# Side-chain edits in a minibinder against bacterial 2-dehydropantoate 2-reductase

Target, 2-dehydropantoate 2-reductase: MDCDPDFTTAAWRKLLVNALAGFMVLSGRRSAMFRRDDVAALSRRYVAECLAVARAEGARLDDDVVDEVVRLVRSAPQDMGTSMLADRAAHRPLEWDLRNGVIVRKARAHGLATPISDVLVPLLAAASDGPG

Starting binder, 92 residues: GPDDADYVNLSPFFEPGPDAELVFREEDGDLVLRIYRSSDGVYWPRLFVRKGADQAASFLLWWALADRLQQEPDRDPEEIYDEVVDELLRRR

Predicted complex (target, then binder):
């Protein structure tokens, strides 16, 4: 089988997309926000940071996955939401730790810098009732 | 159905907006696929699989389908689905 059947690779590819949902939570905006050039540029930097962690964890992902992920969300329907966005709007706890937090923990285990996560994760924790 | 405890959502945590229309669905024992078309004419697939199924292979299907649907927004999503499945089977 010549496809990428590796569970680790698939799981990290999914997480790269899901990690961007944190941007929607902090902004309170739907997926159209990624169509802004400045948000897209920030997203590329963040996904590249996450890709480094994915590779350290054994995912076999090419550099082109950064543009693939950002294109995917920029080309998505403009009014898509996420469950965390609904949770924030209703002032419920957020599940940021299973996505953005995991990436930071793995990065630290590998000695990798996460400058964007260093901003994003504390703000997500502050936005969530209870888990911080 | 895909909401019960027997299924895993392999779609990323992006949910269709309130006005999205379901335009194609496929159910095959272990797999439930739904393709939505938003009010701005863009497709988004959602994929659920029964626990115990090959989740990595199924997510690869989701990824290829999402990518193709975005490249060909004017095509019939069923035709795109059939092509993507055929391409992945040829690579097995």
């Amino acid at each position: 089988m010549d496809c990428d059947p590796d569970f680790t690779t698939a799981a990290w590819r999914k997480l790269l997309v899901n990690a961007l949902a944190g941007f929607m939570v902090l902004s309170g905006r739907r997926s159209a926000m990624f169509r802004r050039d400045d948000v897209a540029a920030l997203s590329r930097r963040y996904v590249a940071e996450c890709l480094a962690v994915a590779r350290a964890e054994g995912a076999r992902l090419d550099d082109d996955v950064v543009d693939e992920v950002v294109r995917l969300v920029r080309s998505a329907p403009q009014d898509m939401g996420t469950s965390m966005l609904a949770d924030r709007a209703a002032h419920r706890p957020l599940e940021w730790d299973l996505r953005n937090g995991v990436i930071v923990r793995k990065a630290r285990a590998h000695g990798l810098a996460t400058p964007i996560s260093d901003v994003l994760v504390p703000l997500l924790a502050a936005a969530s009732d209870g888990p911080g | 159905g895909p909401d019960d405890a027997d299924y895993v959502n392999l779609s990323p945590f992006f949910e269709p907006g309130p006005d999205a229309e379901l335009v194609f669905r496929e159910e095959d024992g272990d797999l439930v696929l739904r393709i939505y078309r938003s009010s701005d004419g863009v497709y988004w697939p959602r994929l659920f699989v029964r626990k115990g199924a090959d989740q990595a292979a199924s997510f690869l299907l989701w990824w290829a389908l999402a990518d193709r649907l975005q490249q060909e927004p004017d095509r019939d999503p069923e035709e795109i689905y059939d092509e993507v499945v055929d391409e992945l089977l040829r690579r097995r």

The target site combines nonpolar helical residues, including V17, M24, F34, L72 and V73, with a loop running from A76 to S83 and the basic residues K14, R35 and R99. The binder meets it with loops, strands and a helix.

Every structure and binding outcome described here is predicted by computation rather than measured. Each candidate is made from, and compared with, the parent sequence, meaning the best design so far.

## Q70D

Binder Q70, in the helix, rests against target L72 and S75 and hydrogen-bonds to the L72 backbone. Predicted binding strength for the Q70D candidate is far lower than for the parent sequence. Aspartate only grazes target R71 and S75, and hydrogen bonds to target K14 and T82 disappear elsewhere. The short, charged side chain probably covers this patch poorly.

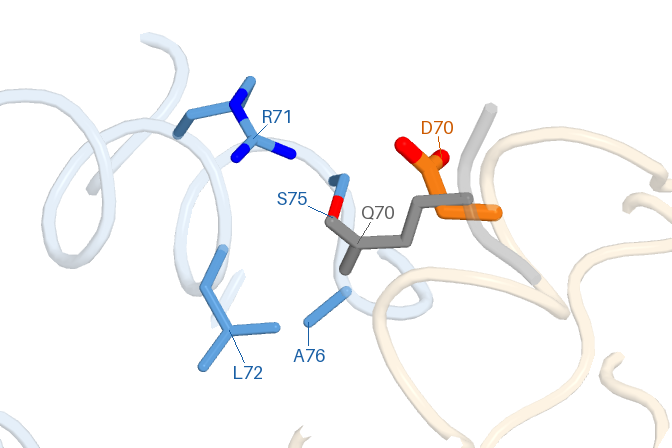
Q70D beside target R71, L72, S75 and A76, with the old side chain gray, the new one orange and target residues blue. In every panel, a dashed line is a polar contact in that particular model; a bond that most other predictions lack is treated as absent in the text.

## D40Y

Binder loop residue D40 forms a salt bridge with target R35 and a hydrogen bond to the target Q78 backbone. Once D40Y is made, the modelled interaction is severely undermined. The candidate cannot be placed reliably, perhaps because a bulky, neutral ring cannot replace the charge pair.

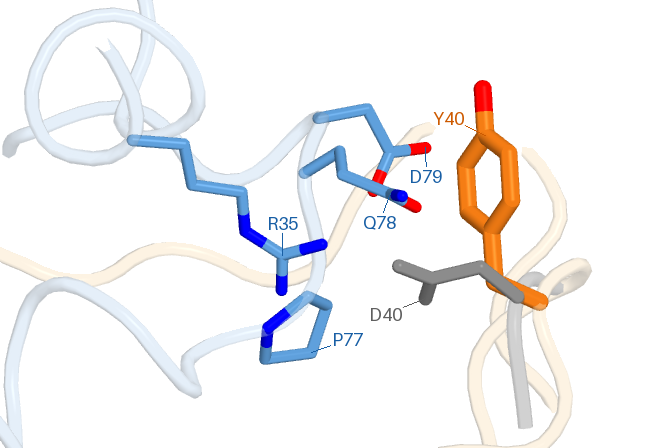
D40Y near target R35, P77, Q78 and D79.

## D19S + D40E

Binder loop residue D19 has no consistent partner, while D40 engages target R35 and Q78. With D19S + D40E installed, the candidate is expected to be a superior binder, and it becomes the parent sequence.

E40 keeps the aspartate's contacts, S19 hydrogen-bonds to target D79, and binder P18 settles against target R30 and D79. Removing a negative charge near D79 may let this loop approach, although neither edit is tested alone.

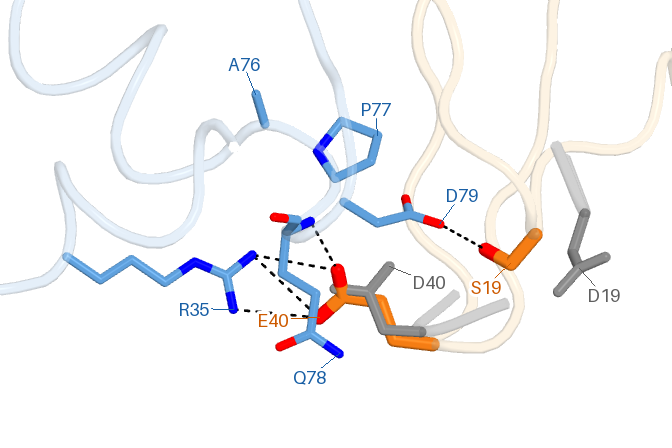
D19S + D40E with target R35, Q78 and D79.

## F13D + S38K

Binder loop residue F13 contacts target N18, A21, T82 and R99, and S38, on the third strand, touches target P77. Computed binding strength for F13D + S38K falls far below that of the parent sequence. No dependable arrangement emerges, and this candidate alone cannot show which edit is responsible.

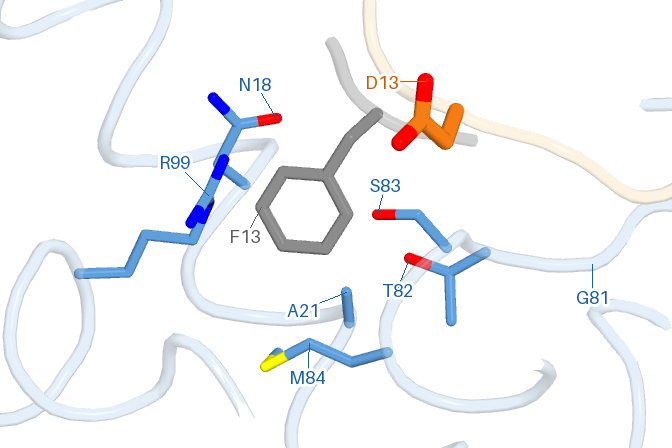
F13D, laid onto the earlier design's pose, among target N18, A21, T82, S83 and R99.

## E40L

Binder E40 pairs with target R35 and bonds to the target Q78 backbone. Once E40L is made, the predicted interaction is greatly weakened. Leucine still touches Q78 but makes neither polar contact, suggesting that this position depends on its carboxylate.

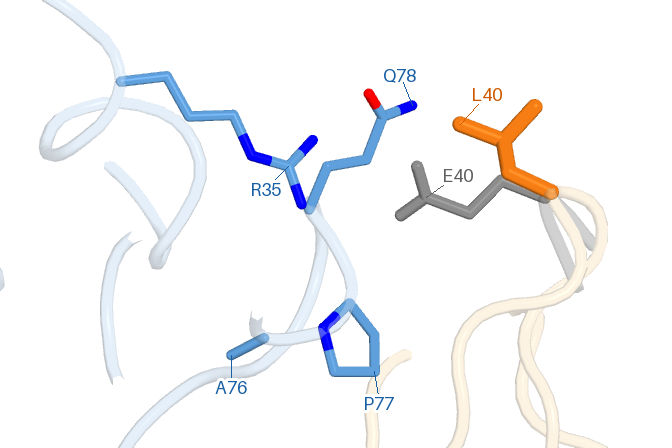
E40L beside target R35, P77 and Q78.

## F13D

Binder F13 lies against target N18, A21, T82 and R99, with its backbone bonded to N18. With F13D installed alone, the candidate is predicted to bind better, and it becomes the parent sequence.

D13 keeps the backbone bond and adds hydrogen bonds to target T82 and S83 and a salt bridge with R99. Hydroxyl groups and an arginine plausibly suit a carboxylate better than a phenyl ring. The earlier loss with F13D + S38K therefore points to the lysine.

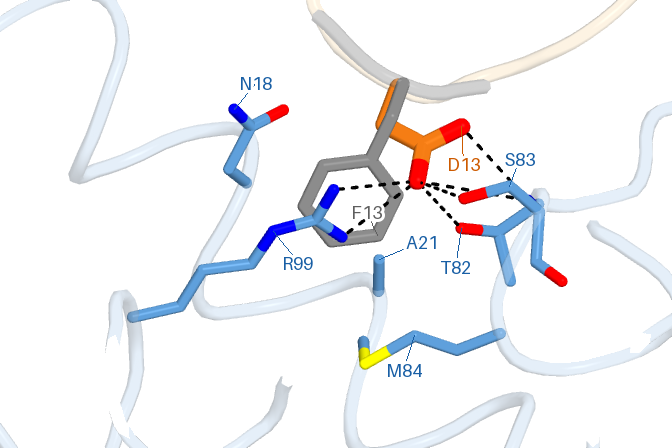
F13D among target N18, T82, S83 and R99.

## D13T + F14R

Binder D13 holds that polar network, while its neighbor F14 fills a pocket lined by target V17, L20, A21, M24, S31, F34, V73 and M80. Modelled binding strength for D13T + F14R is far lower than for the parent sequence. Its placement is uncertain. Losing the salt bridge and pushing a charge into a largely nonpolar pocket could both contribute.

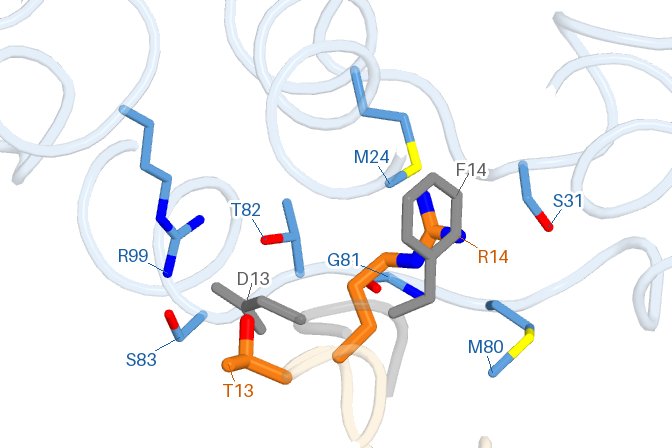
D13T + F14R, laid onto the earlier design's pose, near target M24, M80, T82, S83 and R99.

## E40H + W44I

Binder E40 pairs with target R35, and W44, on the fourth strand, covers target L72, A76, P77 and M80. Once E40H + W44I is made, the computed interaction is badly undermined. No reliable complex results. Histidine lacks the negative charge and isoleucine offers less surface than tryptophan, but their effects cannot be separated.

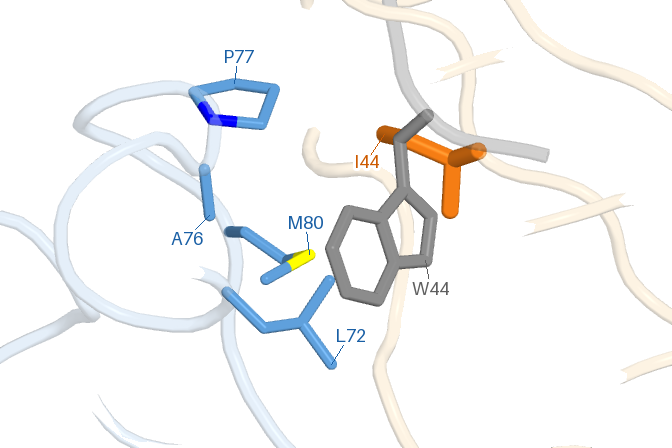
W44I against target L72, A76, P77 and M80.

## E40R + A56G

Binder E40 bridges to target R35, and helix residue A56 touches target F7. With E40R + A56G installed, the candidate is expected to be a far inferior binder. R40 hydrogen-bonds to target Q78 but loses the salt bridge, and G56 scarcely reaches F7. Charge reversal beside R35 is a likely cost, and glycine may also loosen the helix.

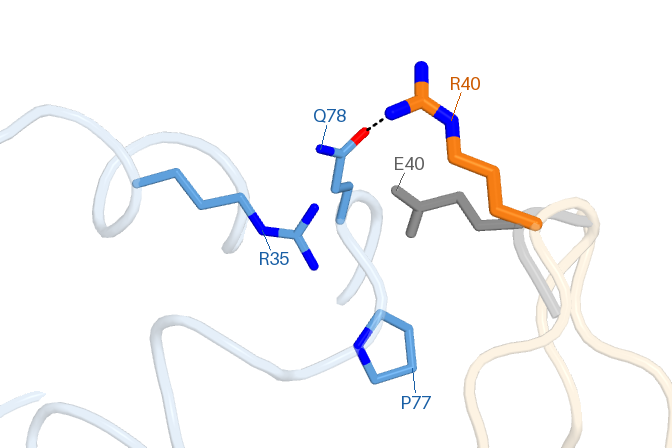
E40R near target R35, P77 and Q78.

## Q70M

Binder Q70 contacts target L72 and S75, bonding to the L72 backbone. Predicted binding strength for Q70M is about level with the parent sequence, which is retained. Methionine gives up the hydrogen bond but lies along target L72, S75 and A76, so nonpolar contact apparently compensates.

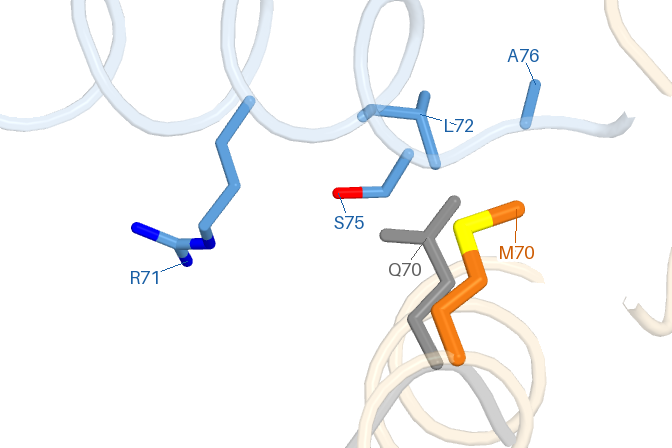
Q70M beside target L72, S75 and A76.

## Q71R

Binder helix residue Q71 makes no lasting contact with the target. Once Q71R is made, the modelled interaction is essentially preserved, and the edit is not carried forward. The new arginine sits near the target's own R71, which gains a salt bridge with binder D67. Repulsion and attraction may roughly cancel.

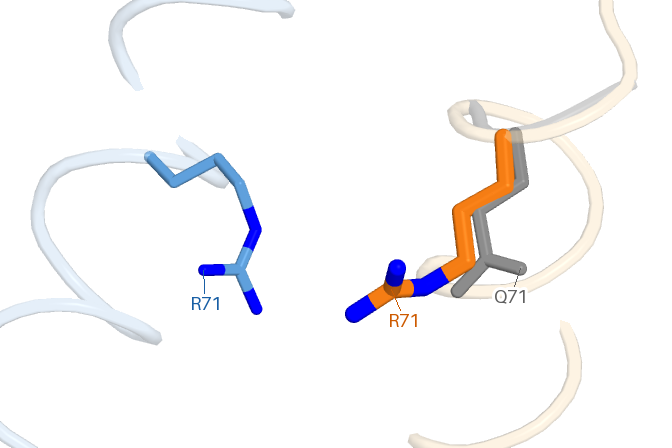
Binder edit Q71R near target R71.

## F14T

Binder F14 occupies the nonpolar pocket between the target's helices and M80. With F14T installed, the candidate is predicted to bind far more weakly. Threonine reaches only M80, and binder D13 loses some bonds to target T82 and S83. The ring probably both fills the pocket and steadies its neighbor.

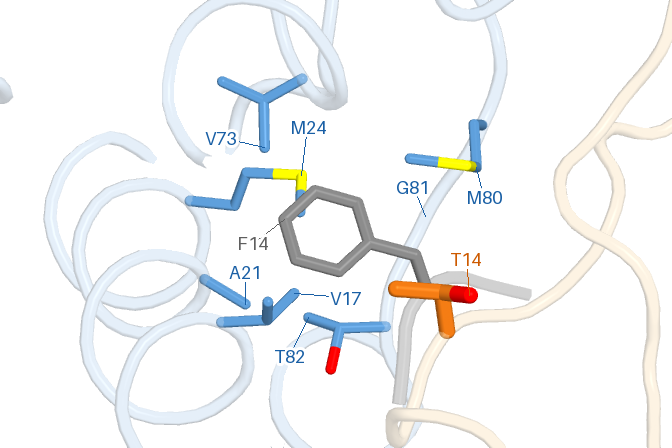
F14T among target V17, A21, M24, V73 and M80.

## L10F + E15D

In the same binder loop, L10 brushes target K14, while E15 touches target S83 and bonds backbone to backbone with G81. Computed binding strength for L10F + E15D is lower than for the parent sequence. F10 remains peripheral, and D15 keeps the G81 bond and adds one to the S83 backbone. Binder P18 leaves target R30, but the contacts do not clearly explain the decline.

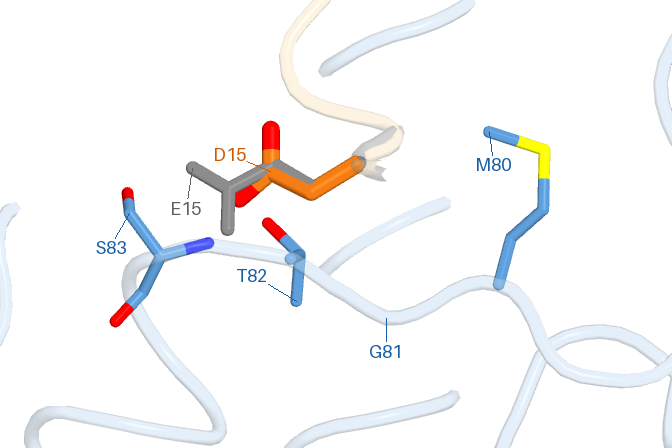
E15D beside target M80, G81, T82 and S83.

## L10Q + F59I

Binder L10 skims target K14, and helix residue F59 rests on target A10, R13 and K14. Once L10Q + F59I is made, the predicted interaction is little changed, and the parent sequence stays. Q10 hydrogen-bonds to K14, while I59 keeps A10 and K14 but loses R13. The gain and loss may offset each other.

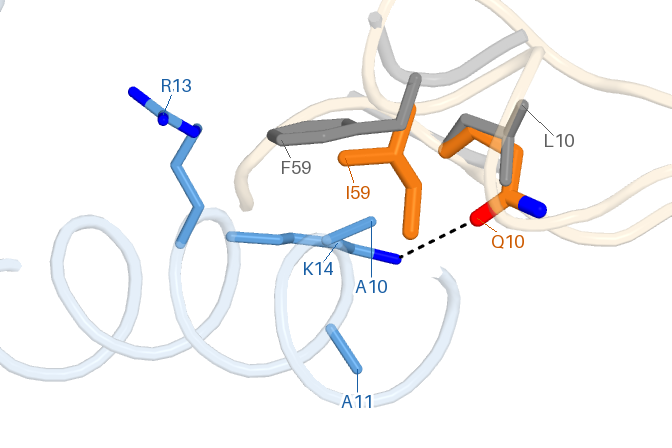
L10Q + F59I near target A10, R13 and K14.

## A56I + Q70L

Binder A56 touches target F7, and Q70 meets target L72 and S75. With A56I + Q70L installed, the candidate is expected to be a roughly equivalent binder, and neither edit is kept. I56 extends to target D6, whereas L70 retains only S75. Added contact at one end of the helix may balance a loss at the other.

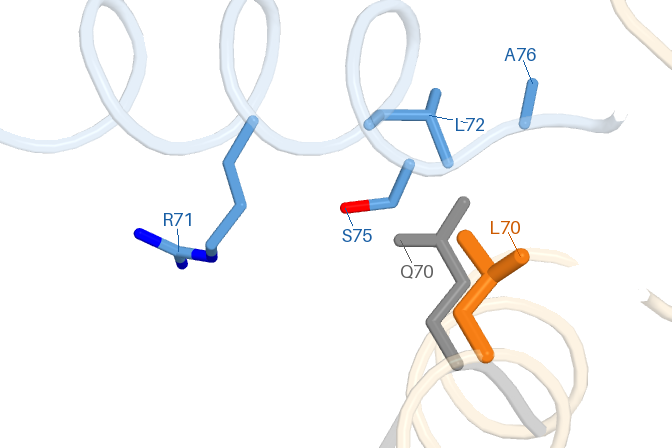
Q70L beside target R71, L72, S75 and A76.

## S38Y

Binder S38 sits against target P77. Modelled binding strength for S38Y is lower than for the parent sequence. Tyrosine additionally reaches target M80, but the bonds from binder D13 to target T82 and S83 are rearranged and partly lost. Together with the lysine result, this suggests that large side chains here disturb the fit around the target loop.

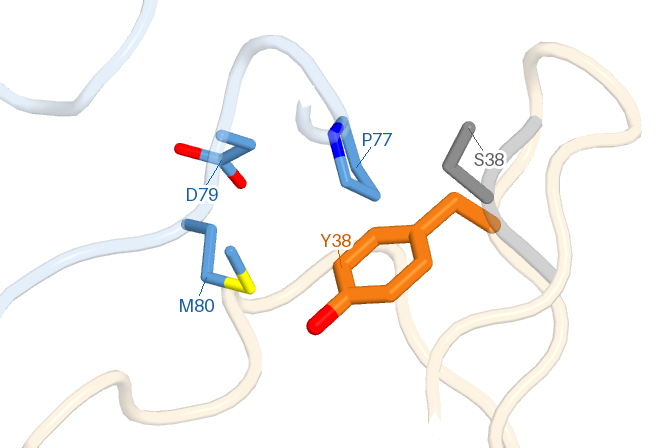
S38Y near target P77, D79 and M80.

## F13D + D19S + D40E and what the target favors

The best design overall carries F13D + D19S + D40E and is predicted to bind far better than the starting binder, with a confidently modelled interface.

Final binder: GPDDADYVNLSPDFEPGPSAELVFREEDGDLVLRIYRSSEGVYWPRLFVRKGADQAASFLLWWALADRLQQEPDRDPEEIYDEVVDELLRRR

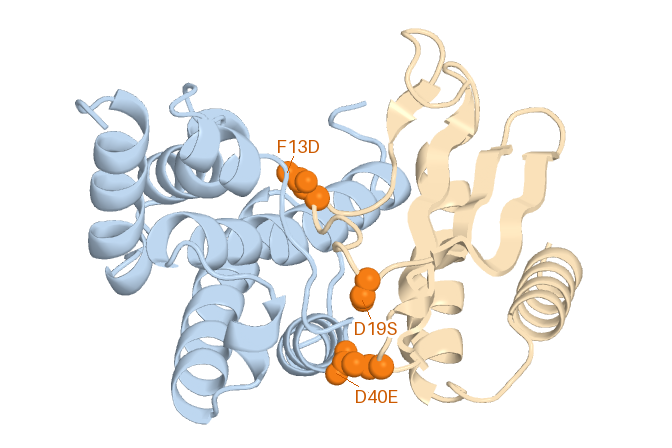
The whole final complex, with the target pale blue, the binder pale orange and side chains that differ from the start as orange spheres.

The predictions favor a binder loop that places aspartate at 13 against target T82, S83 and R99, and phenylalanine at 14 in the adjacent nonpolar pocket. They also favor a carboxylate at binder position 40 for target R35, with glutamate there and serine at 19, facing target D79, supported as a pair. Binder W44, W62 and W63 cover the surface around target L72, although none is edited alone.

Binder position 70 accepts glutamine or methionine, and the helix tolerates some paired nonpolar replacements at 56, 59 and 70. The predictions argue against a small polar or charged residue at 14, a nonacidic residue at 40, a large side chain at 38 and aspartate at 70.